# Design review: a nanobody against a bacterial mRNA interferase

The target is an mRNA interferase from bacteria, and the binder is a nanobody. Residues are numbered sequentially along each chain as shown.

Target sequence: MVRGDIYDARLSPVEGSEQAGTRPVVIVSRDAINHNSPVIVVIPLTDAANVRRVYPNNVPIPSGEGGLTLDSVALAGQVRAIAVTRLVRRRGALPPATMSAIDRALRITLDL

Starting nanobody: EVQLAESGGGLVEPGGSLRLSCAASGRTSGILTMGWGRQAPGKQRELVATIRRSGVARYVDSVKGRFTISRDNAKNTVYLQMNSLKPEDTAVYYCNAMYRDSSGDYYLSWGQGTQVTVSS

This is the structural model for those sequences.
């Protein structure tokens, strides 16, 4: 698995408004981590219908990108470390333009 | 910004048809996809159909074979042809657009909605 990959992942148990259940995530950790660590860093995706307002750290992702069947929104504010064993299946990879938007959303989220 | 204007909703009998339209205006050059969602009373909003600038369309399973999304790129307008309508299709239908601005940031806009009621 590499940075920019979309996987289905098991995210429960969670607390509060955290994204839960099995849902798509995008891998955002560097590949040295992805290949050598039992823990990686991801951003969860939600169905675009669930998002009434897009905040600066949200990234809309058009259907078809990354193997996604419908429009989604990446929630960079919920960036999260997870165990690799939470990954279920690969859906595809995001194109560079979308990953650039995710990079900007992460910088906003982390004040970098 | 992209502004969206829906039209074509109404009351129709089961088995009937309606055609929804949605015109996009404003900064339309960055539009990546247009589509439709719907919200039935007491339920969460759900996506229905989406179409890329290329014309590639995708549908949720509950409407496949009955609904057709199409677009007129010259008019920045998307259409939803709804055939074989069922009472379960009763909802407010919302147009949406995903677009990218000149800075490379991504946005999602929703329209105000148009009511579709399927009842005898």
């Amino acid at each position: 698995m590499v940075r920019g990959d979309i996987y289905d992942a098991r995210l429960s148990p969670v607390e509060g408004s955290e994204q839960a259940g099995t849902r798509p995530v995008v891998i955002v950790s560097r590949d040295a981590i992805n290949h050598n660590s039992p823990v990686i860093v991801v951003i969860p995706l939600t169905d675009a219908a669930n998002v009434r307002r897009v905040y600066p750290n949200n990234v809309p992702i058009p259907s078809g990108e990354g193997g996604l069947t419908l429009d989604s929104v990446a929630l960079a504010g919920q960036v999260r470390a997870i165990a690799v064993t939470r990954l279920v299946r690969r859906r595809g990879a995001l194109p560079p333009a979308t990953m650039s938007a995710i990079d900007r959303a992460l910088r906003i989220t982390l004040d970098l | 910004e992209v502004q969206l204007a829906e039209s074509g909703g109404g009351l129709v009998e089961p088995g009937g048809s309606l055609r929804l339209s949605c015109a996009a205006s404003g900064r339309t050059s960055g539009i990546l996809t247009m589509g439709w969602g719907r919200q039935a009373p007491g339920k969460q909003r759900e996506l229905v159909a989406t179409i890329r600038r290329s014309g590639v369309a995708r549908y949720v399973d509950s409407v496949k074979g009955r609904f057709t999304i199409s677009r007129d790129n010259a008019k920045n307008t998307v259409y939803l042809q709804m055939n074989s309508l069922k009472p379960e299709d009763t909802a407010v239908y919302y147009c949406n657009a995903m677009y990218r601005d000149s800075s490379g940031d991504y946005y999602l806009s929703w329209g105000q909605g148009t009511q579709v009621t399927v009842s005898s």

The structures and binding effects described here are plausible, but all of them were computed and none has been measured.

1. The first variant carried the edit T33A in CDR1, and it came out behind the reference, meaning the best design so far, in the prediction. In the starting design, binder T33 packed against target P62; the alanine only grazed that proline. Elsewhere, T50 picked up packing on target D71 while V60 lost its packing on target L70. The likely reason is size: alanine is smaller than threonine and offers P62 less surface. The starting design stayed the reference.

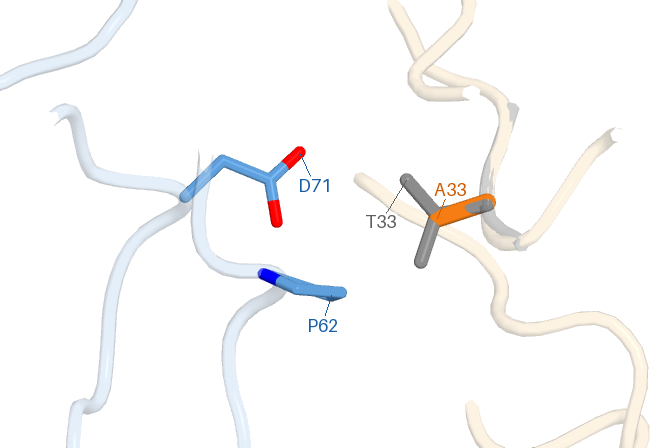
Close-up of T33A, with the old side chain in gray, the new one in orange and target residues P62 and D71 in blue. In every panel, a dashed line is a polar contact in that particular model; a bond that most other predictions lack is treated as absent in the text.

2. The same CDR1 position was then given a larger greasy side chain, T33I. This variant was far inferior by the score. T33 had packed on target P62, but with isoleucine the model produced no pose that could be trusted, so there are no new contacts to read. Isoleucine is bulkier than threonine and lacks its hydroxyl, and either difference may have mattered. The reference was unchanged.

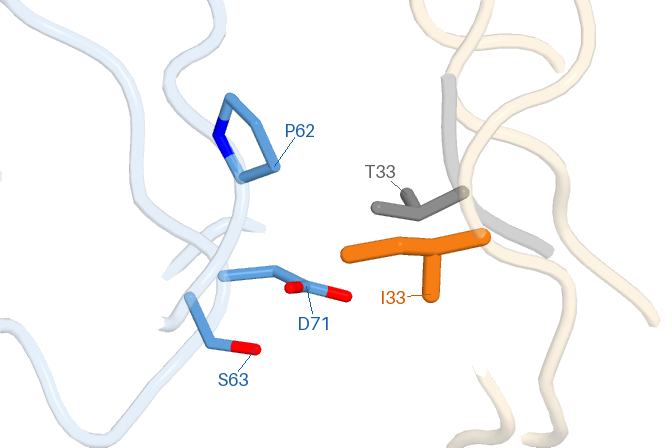
Close-up of T33I, with target residues P62, S63 and D71.

3. In CDR3, the edit Y107F removed a single hydroxyl group. The prediction put this variant level with the reference. Y107 had only brushed target P60, and F107 did the same. A side chain with so little contact probably has little to lose when its polar group goes. With no gain to keep, the edit was not carried forward.

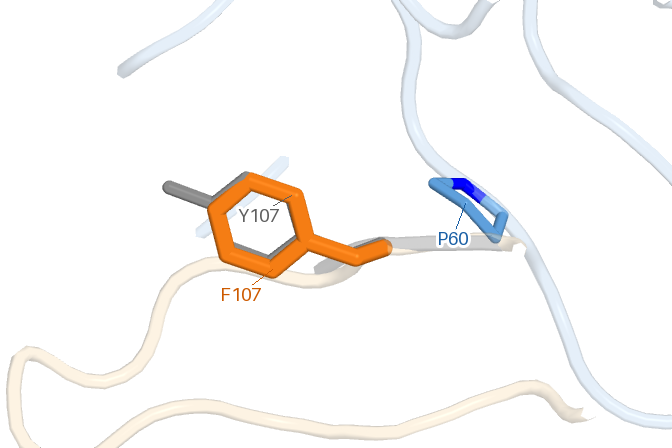
Close-up of Y107F, with target residue P60.

4. S103L, also in CDR3, exchanged a small polar side chain for a larger greasy one. The variant was inferior by the score. Both the serine and the leucine made only marginal contact with target R104, and no other contact changed, so the contacts do not explain the drop. The reference kept its serine.

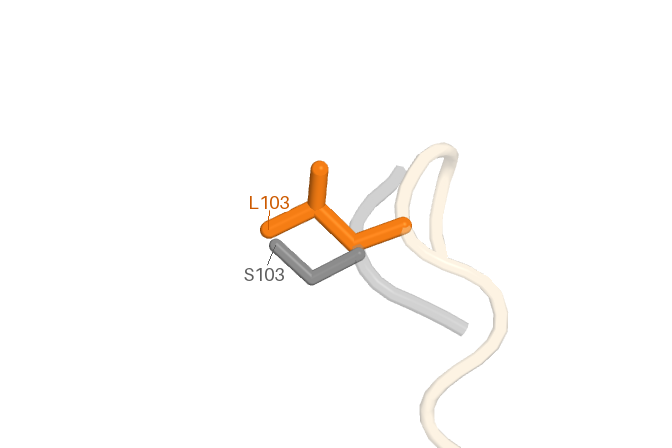
Close-up of S103L, where no target residue lies close enough to be drawn.

5. In CDR2, R58V replaced a long, charged side chain with a short, greasy one. It came out far ahead in the prediction and became the new reference. R58 had packed on target T69, and V58 still did. Nearby, binder R52 now packed on target S63 and hydrogen-bonded to it, while V60 lost its packing on target L70. R58 had no recorded charge partner on the target, so a compact nonpolar residue may simply suit this spot better.

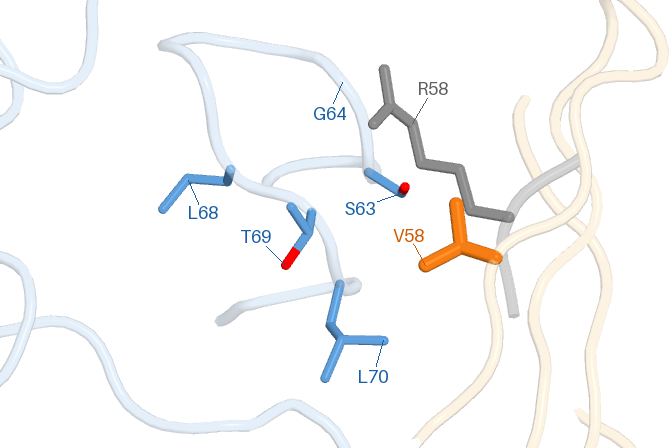
Close-up of R58V, with target residues S63, G64, L68, T69 and L70.

6. The edit T33S, made on the V58 reference, kept the hydroxyl at position 33 but dropped the methyl group. It was expected to hurt binding badly. In this reference T33 packed on target P62 and D71 and hydrogen-bonded to D71. S33 kept the hydrogen bond but neither packing contact, and binder Y106 stopped packing on target T98. The hydroxyl alone was apparently not enough, which suggests that the methyl group matters too. The reference stood.

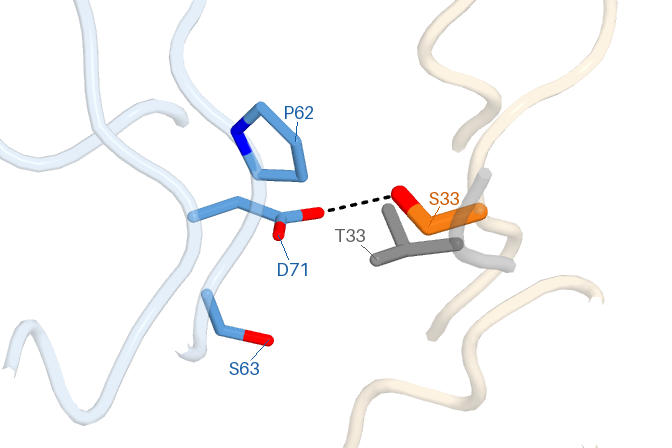
Close-up of T33S, with target residues P62, S63 and D71.

7. V58L tested a longer greasy side chain at the CDR2 position. The variant fell far behind in the prediction. V58 had packed on target T69, whereas L58 only skimmed T69 and S63. T50 gained a hydrogen bond to target D71, but T33 no longer packed on P62, and R52 lost both its packing on S63 and its hydrogen bond there. Leucine is probably too large for this spot. Valine stayed in the reference.

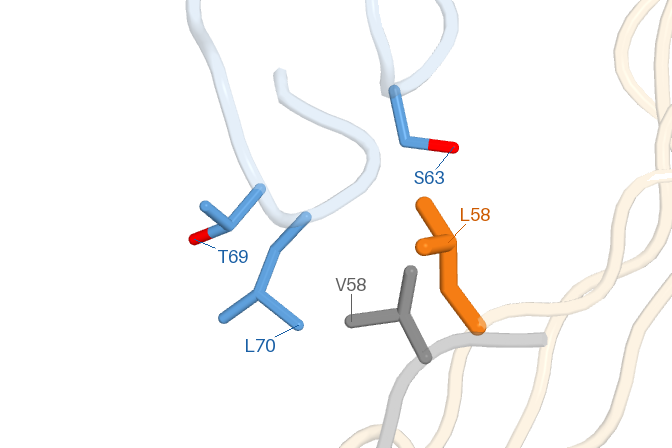
Close-up of V58L, with target residues S63, T69 and L70.

8. R52K, in CDR2, kept the positive charge but changed the group that carries it. By the score it was far inferior. Binder R52 had packed on target S63, hydrogen-bonded to it, and hydrogen-bonded to the backbone of T69; K52 made only faint contact with S63. Y106 gained a hydrogen bond to target E65, but T33 lost its packing on P62, and L47 lost its packing on D47 and A49. Lysine has fewer hydrogen-bonding groups than arginine, so charge alone seems a poor substitute. The edit was dropped.

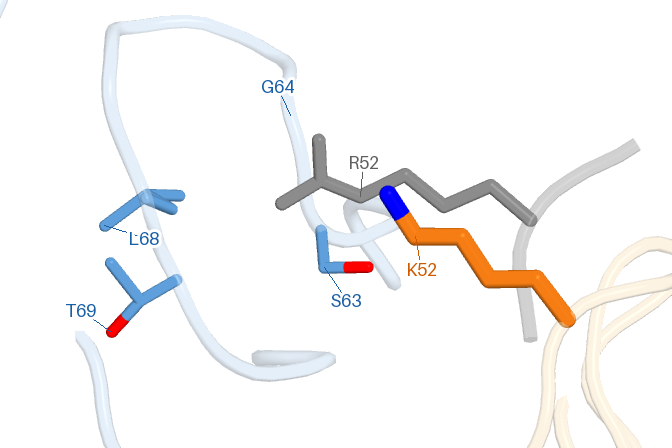
Close-up of R52K, with target residues S63, G64, L68 and T69.

9. V58T offered a side chain of nearly the same size as valine, but with a hydroxyl. This variant came out behind. T58 still packed on target T69, as V58 had. The losses were elsewhere: R52 gave up its packing on S63 and its hydrogen bond there, and L47 its packing on target D47, against one gain, a hydrogen bond from binder Q39 to the target's R52. Since the sizes match, the added polarity is the likelier problem. The reference did not change.

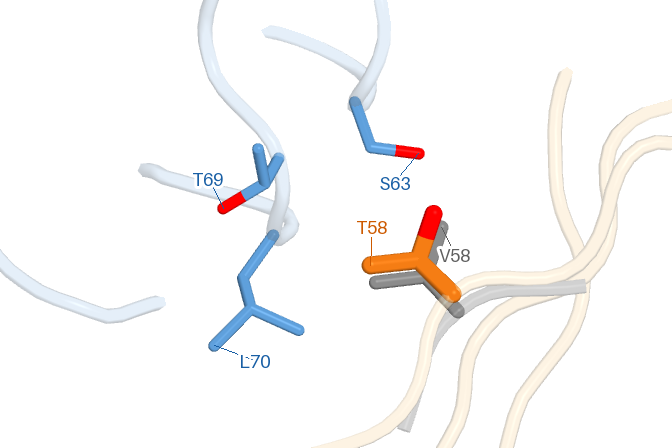
Close-up of V58T, with target residues S63, T69 and L70.

10. M98Y put a large aromatic side chain into CDR3. It was expected to hurt binding severely. M98 had packed on target P60, I61, P62 and D71, a mostly greasy patch, but the tyrosine variant gave no reliable pose. Tyrosine is bulkier and more rigid than methionine, and it may not fit where the flexible chain did. Methionine was retained.

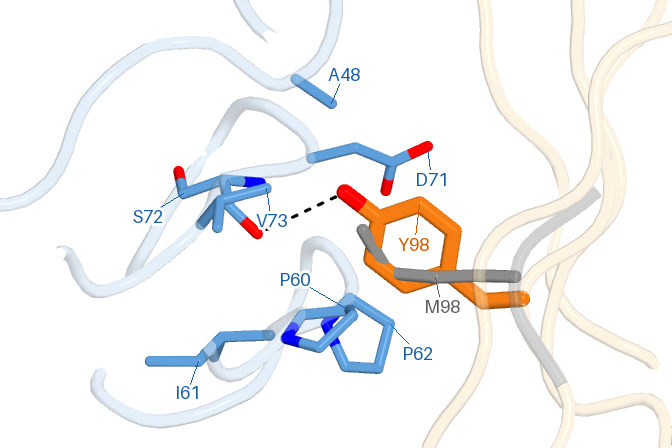
Close-up of M98Y, with target residues A48, P60, I61, P62, D71, S72 and V73.

11. T33A was tried again, this time on the reference carrying V58. The variant was far inferior by the score. T33 now had more to lose: packing on target P62 and D71, plus a hydrogen bond to D71. With alanine, the model settled on no dependable pose. Alanine cannot supply the hydroxyl for that hydrogen bond, which is a plausible cause. T33 remained.

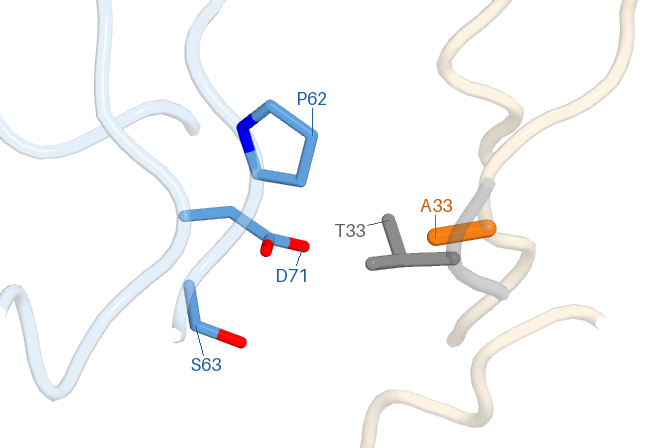
Close-up of T33A on the V58 background, with target residues P62, S63 and D71.

12. T33R brought a long, positively charged side chain to the same CDR1 position. It, too, landed far behind in the prediction. Target D71 is negatively charged and might have seemed a natural partner, yet no trustworthy pose emerged, and the contacts of T33 with P62 and D71 had no clear replacement. Arginine's size is a likely obstacle. The reference was left as it was.

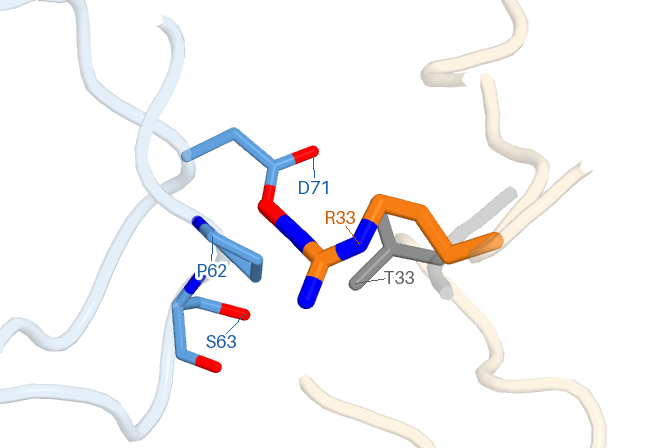
Close-up of T33R, with target residues P62, S63 and D71.

13. Y106K, in CDR3, swapped an aromatic side chain for a positively charged one. The two designs were predicted to be about equal. Y106 had packed on target P60, P62, T98 and A101 and hydrogen-bonded to T98. K106 kept the two prolines and the hydrogen bond, lost the packing on T98 and A101, and formed a salt bridge with target E65. G104's backbone hydrogen bond to target R104 disappeared. The new charge pairing may have roughly paid for the losses. The edit was not adopted.

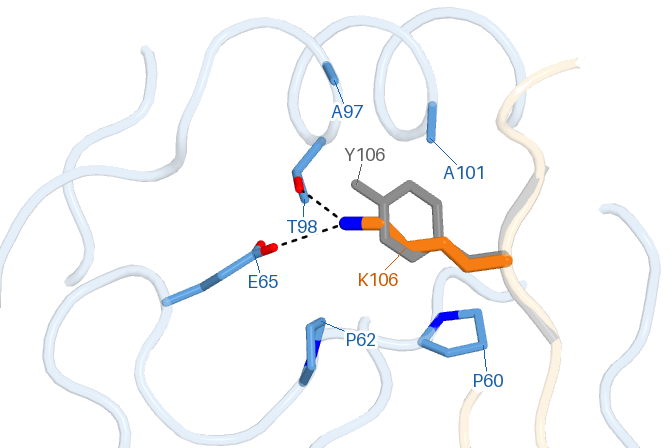
Close-up of Y106K, with target residues P60, P62, E65, A97, T98 and A101.

14. V58I added just one carbon to the CDR2 side chain. The variant was nonetheless far inferior by the score. Where V58 had packed on target T69, I58 scarcely met it, and L47 lost its packing on target D47. Even this small increase in size may be more than the spot allows. Valine held its place.

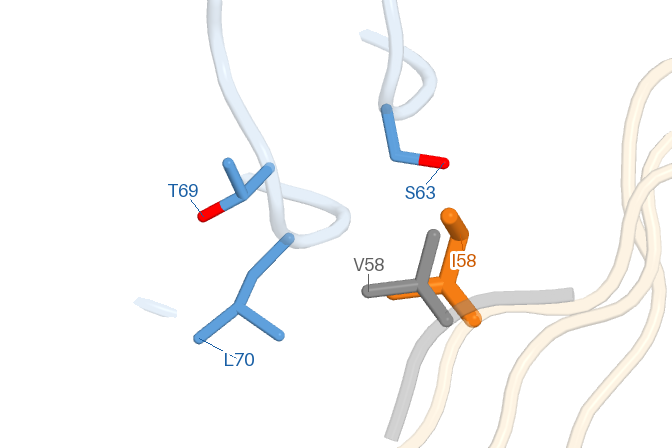
Close-up of V58I, with target residues S63, T69 and L70.

15. R52F replaced the CDR2 arginine with an uncharged aromatic. It was expected to hurt binding greatly. The arginine's packing on target S63 and its hydrogen bonds to S63 and the T69 backbone had no visible successor, because the model gave no pose worth trusting. Phenylalanine's side chain cannot form such hydrogen bonds, which probably counted against it. Arginine stayed.

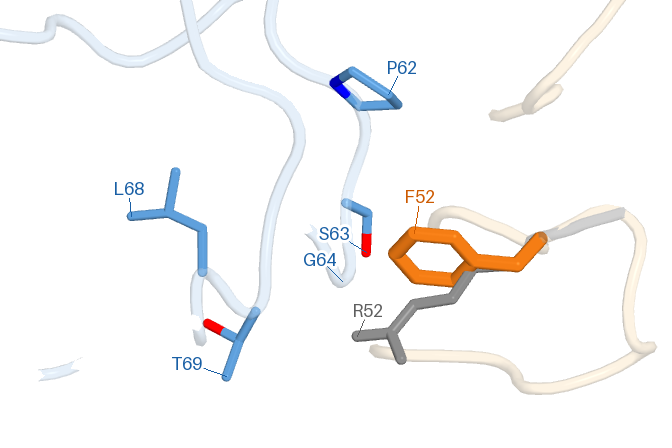
Close-up of R52F, with the variant laid onto the earlier design's pose and target residues P62, S63, G64, L68 and T69.

16. G104P changed the most flexible residue type to the most rigid, in CDR3. The variant came out behind. G104's backbone had hydrogen-bonded to target R104; P104 made no lasting contact with the target. Y106 gained packing and a hydrogen bond at target E65 but left A101, and T33 lost its packing on P62. Proline's restricted backbone may have disturbed the loop. The missing hydrogen bond alone is a weak explanation, since Y106K lost it as well and still matched the reference. Glycine was kept.

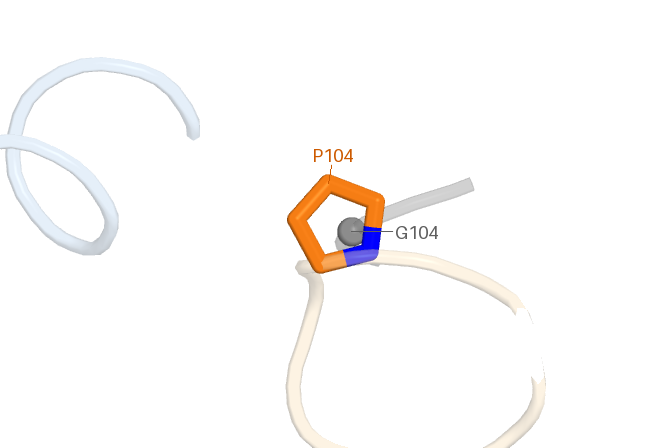
Close-up of G104P, where no target residue lies close enough to be drawn.

17. Y106M put a flexible, nonpolar side chain in place of the CDR3 tyrosine. It was superior by the score and became the reference. Y106 had packed on target P60, P62, T98 and A101 and hydrogen-bonded to T98. M106 gave up T98 and A101, kept both prolines and added V59. Binder R100 also formed a salt bridge with target E65, and Q39 a hydrogen bond to the target's R52. Methionine probably suits the greasy surface of V59 and the prolines, though the new polar contacts may have contributed.

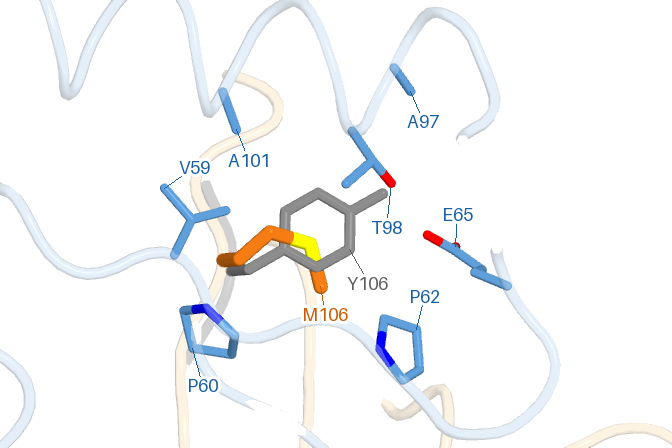
Close-up of Y106M, with target residues V59, P60, P62, E65, A97, T98 and A101.

18. T33I was repeated on the reference that now held V58 and M106. Again the variant was far behind in the prediction. T33 had packed on target P62 and hydrogen-bonded to D71, and isoleucine once more left no convincing pose. It cannot make that hydrogen bond, and it is larger, so the same two explanations remain open. Threonine stayed.

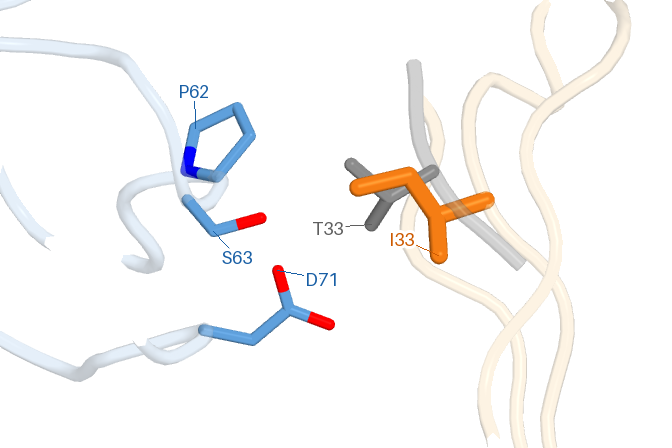
Close-up of T33I on the V58 and M106 background, with target residues P62, S63 and D71.

19. M98I substituted a branched greasy side chain for the straight one in CDR3. This variant came out ahead and was carried forward. M98 had packed on target P60, I61, P62 and D71; I98 kept all of these but I61, and binder L47 gained packing on D71. Isoleucine stays nonpolar and is less flexible than methionine, which may help it hold against the prolines, though the contact changes are too small to settle the matter.

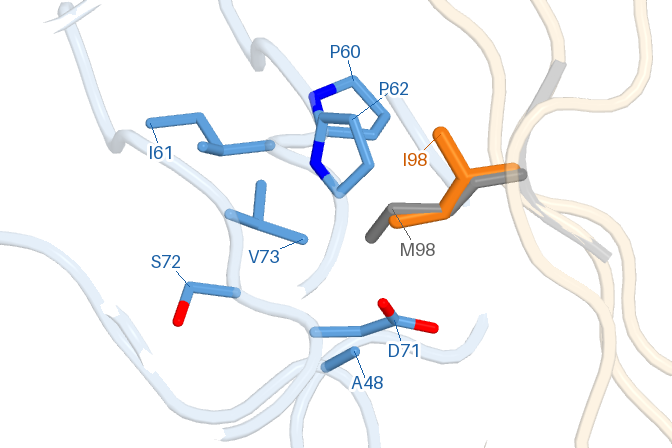
Close-up of M98I, with target residues A48, P60, I61, P62, D71, S72 and V73.

The overall best design is this last one, which carries R58V, Y106M and M98I and is predicted to bind far better than the starting nanobody.

Final nanobody: EVQLAESGGGLVEPGGSLRLSCAASGRTSGILTMGWGRQAPGKQRELVATIRRSGVAVYVDSVKGRFTISRDNAKNTVYLQMNSLKPEDTAVYYCNAIYRDSSGDMYLSWGQGTQVTVSS

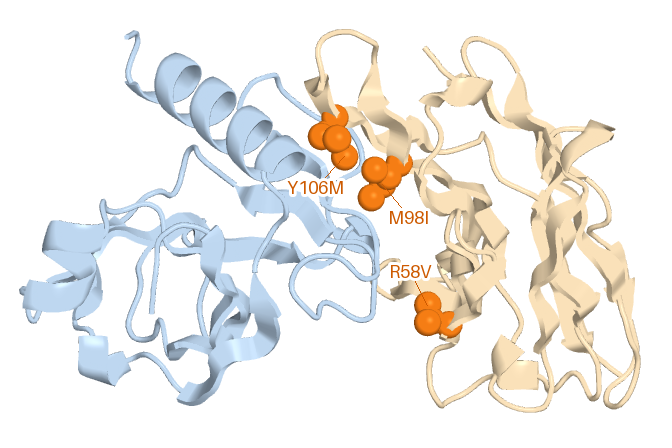
The whole final complex, with the target in pale blue, the binder in pale orange and the side chains that differ from the start as orange spheres.

What this target wants, as far as the predictions go, is a close fit around P62 and D71, with greasy contacts on one side and well-placed polar ones on the other. Position 33 favors threonine, which offers both a methyl and a hydroxyl; alanine, serine, isoleucine and arginine all fell behind. Position 58, against T69, favors valine: arginine, leucine and isoleucine were far worse, and threonine was worse by a smaller step. Position 52 favors arginine beside S63, and neither lysine's charge nor phenylalanine's ring replaced it.

In CDR3, position 98 favors a nonpolar, non-aromatic side chain against P60 and P62, with isoleucine ahead of methionine and tyrosine far behind. Position 106 is more tolerant: methionine led, while lysine equaled tyrosine, perhaps through its salt bridge with E65. Glycine at 104 and serine at 103 are best left alone, although the contacts do not explain the serine result. Position 107 hardly touches the target, and losing its hydroxyl made no difference.

Other contacts in the final model were never tested by an edit: D105 with its salt bridge to target R104, R100 with its salt bridge to E65, and the packing of L32, L47, L108 and W110. They are reasonable to preserve, but their importance is only inferred. The predictions advise most clearly against extra bulk at 33 or 58 and against giving up the arginine at 52.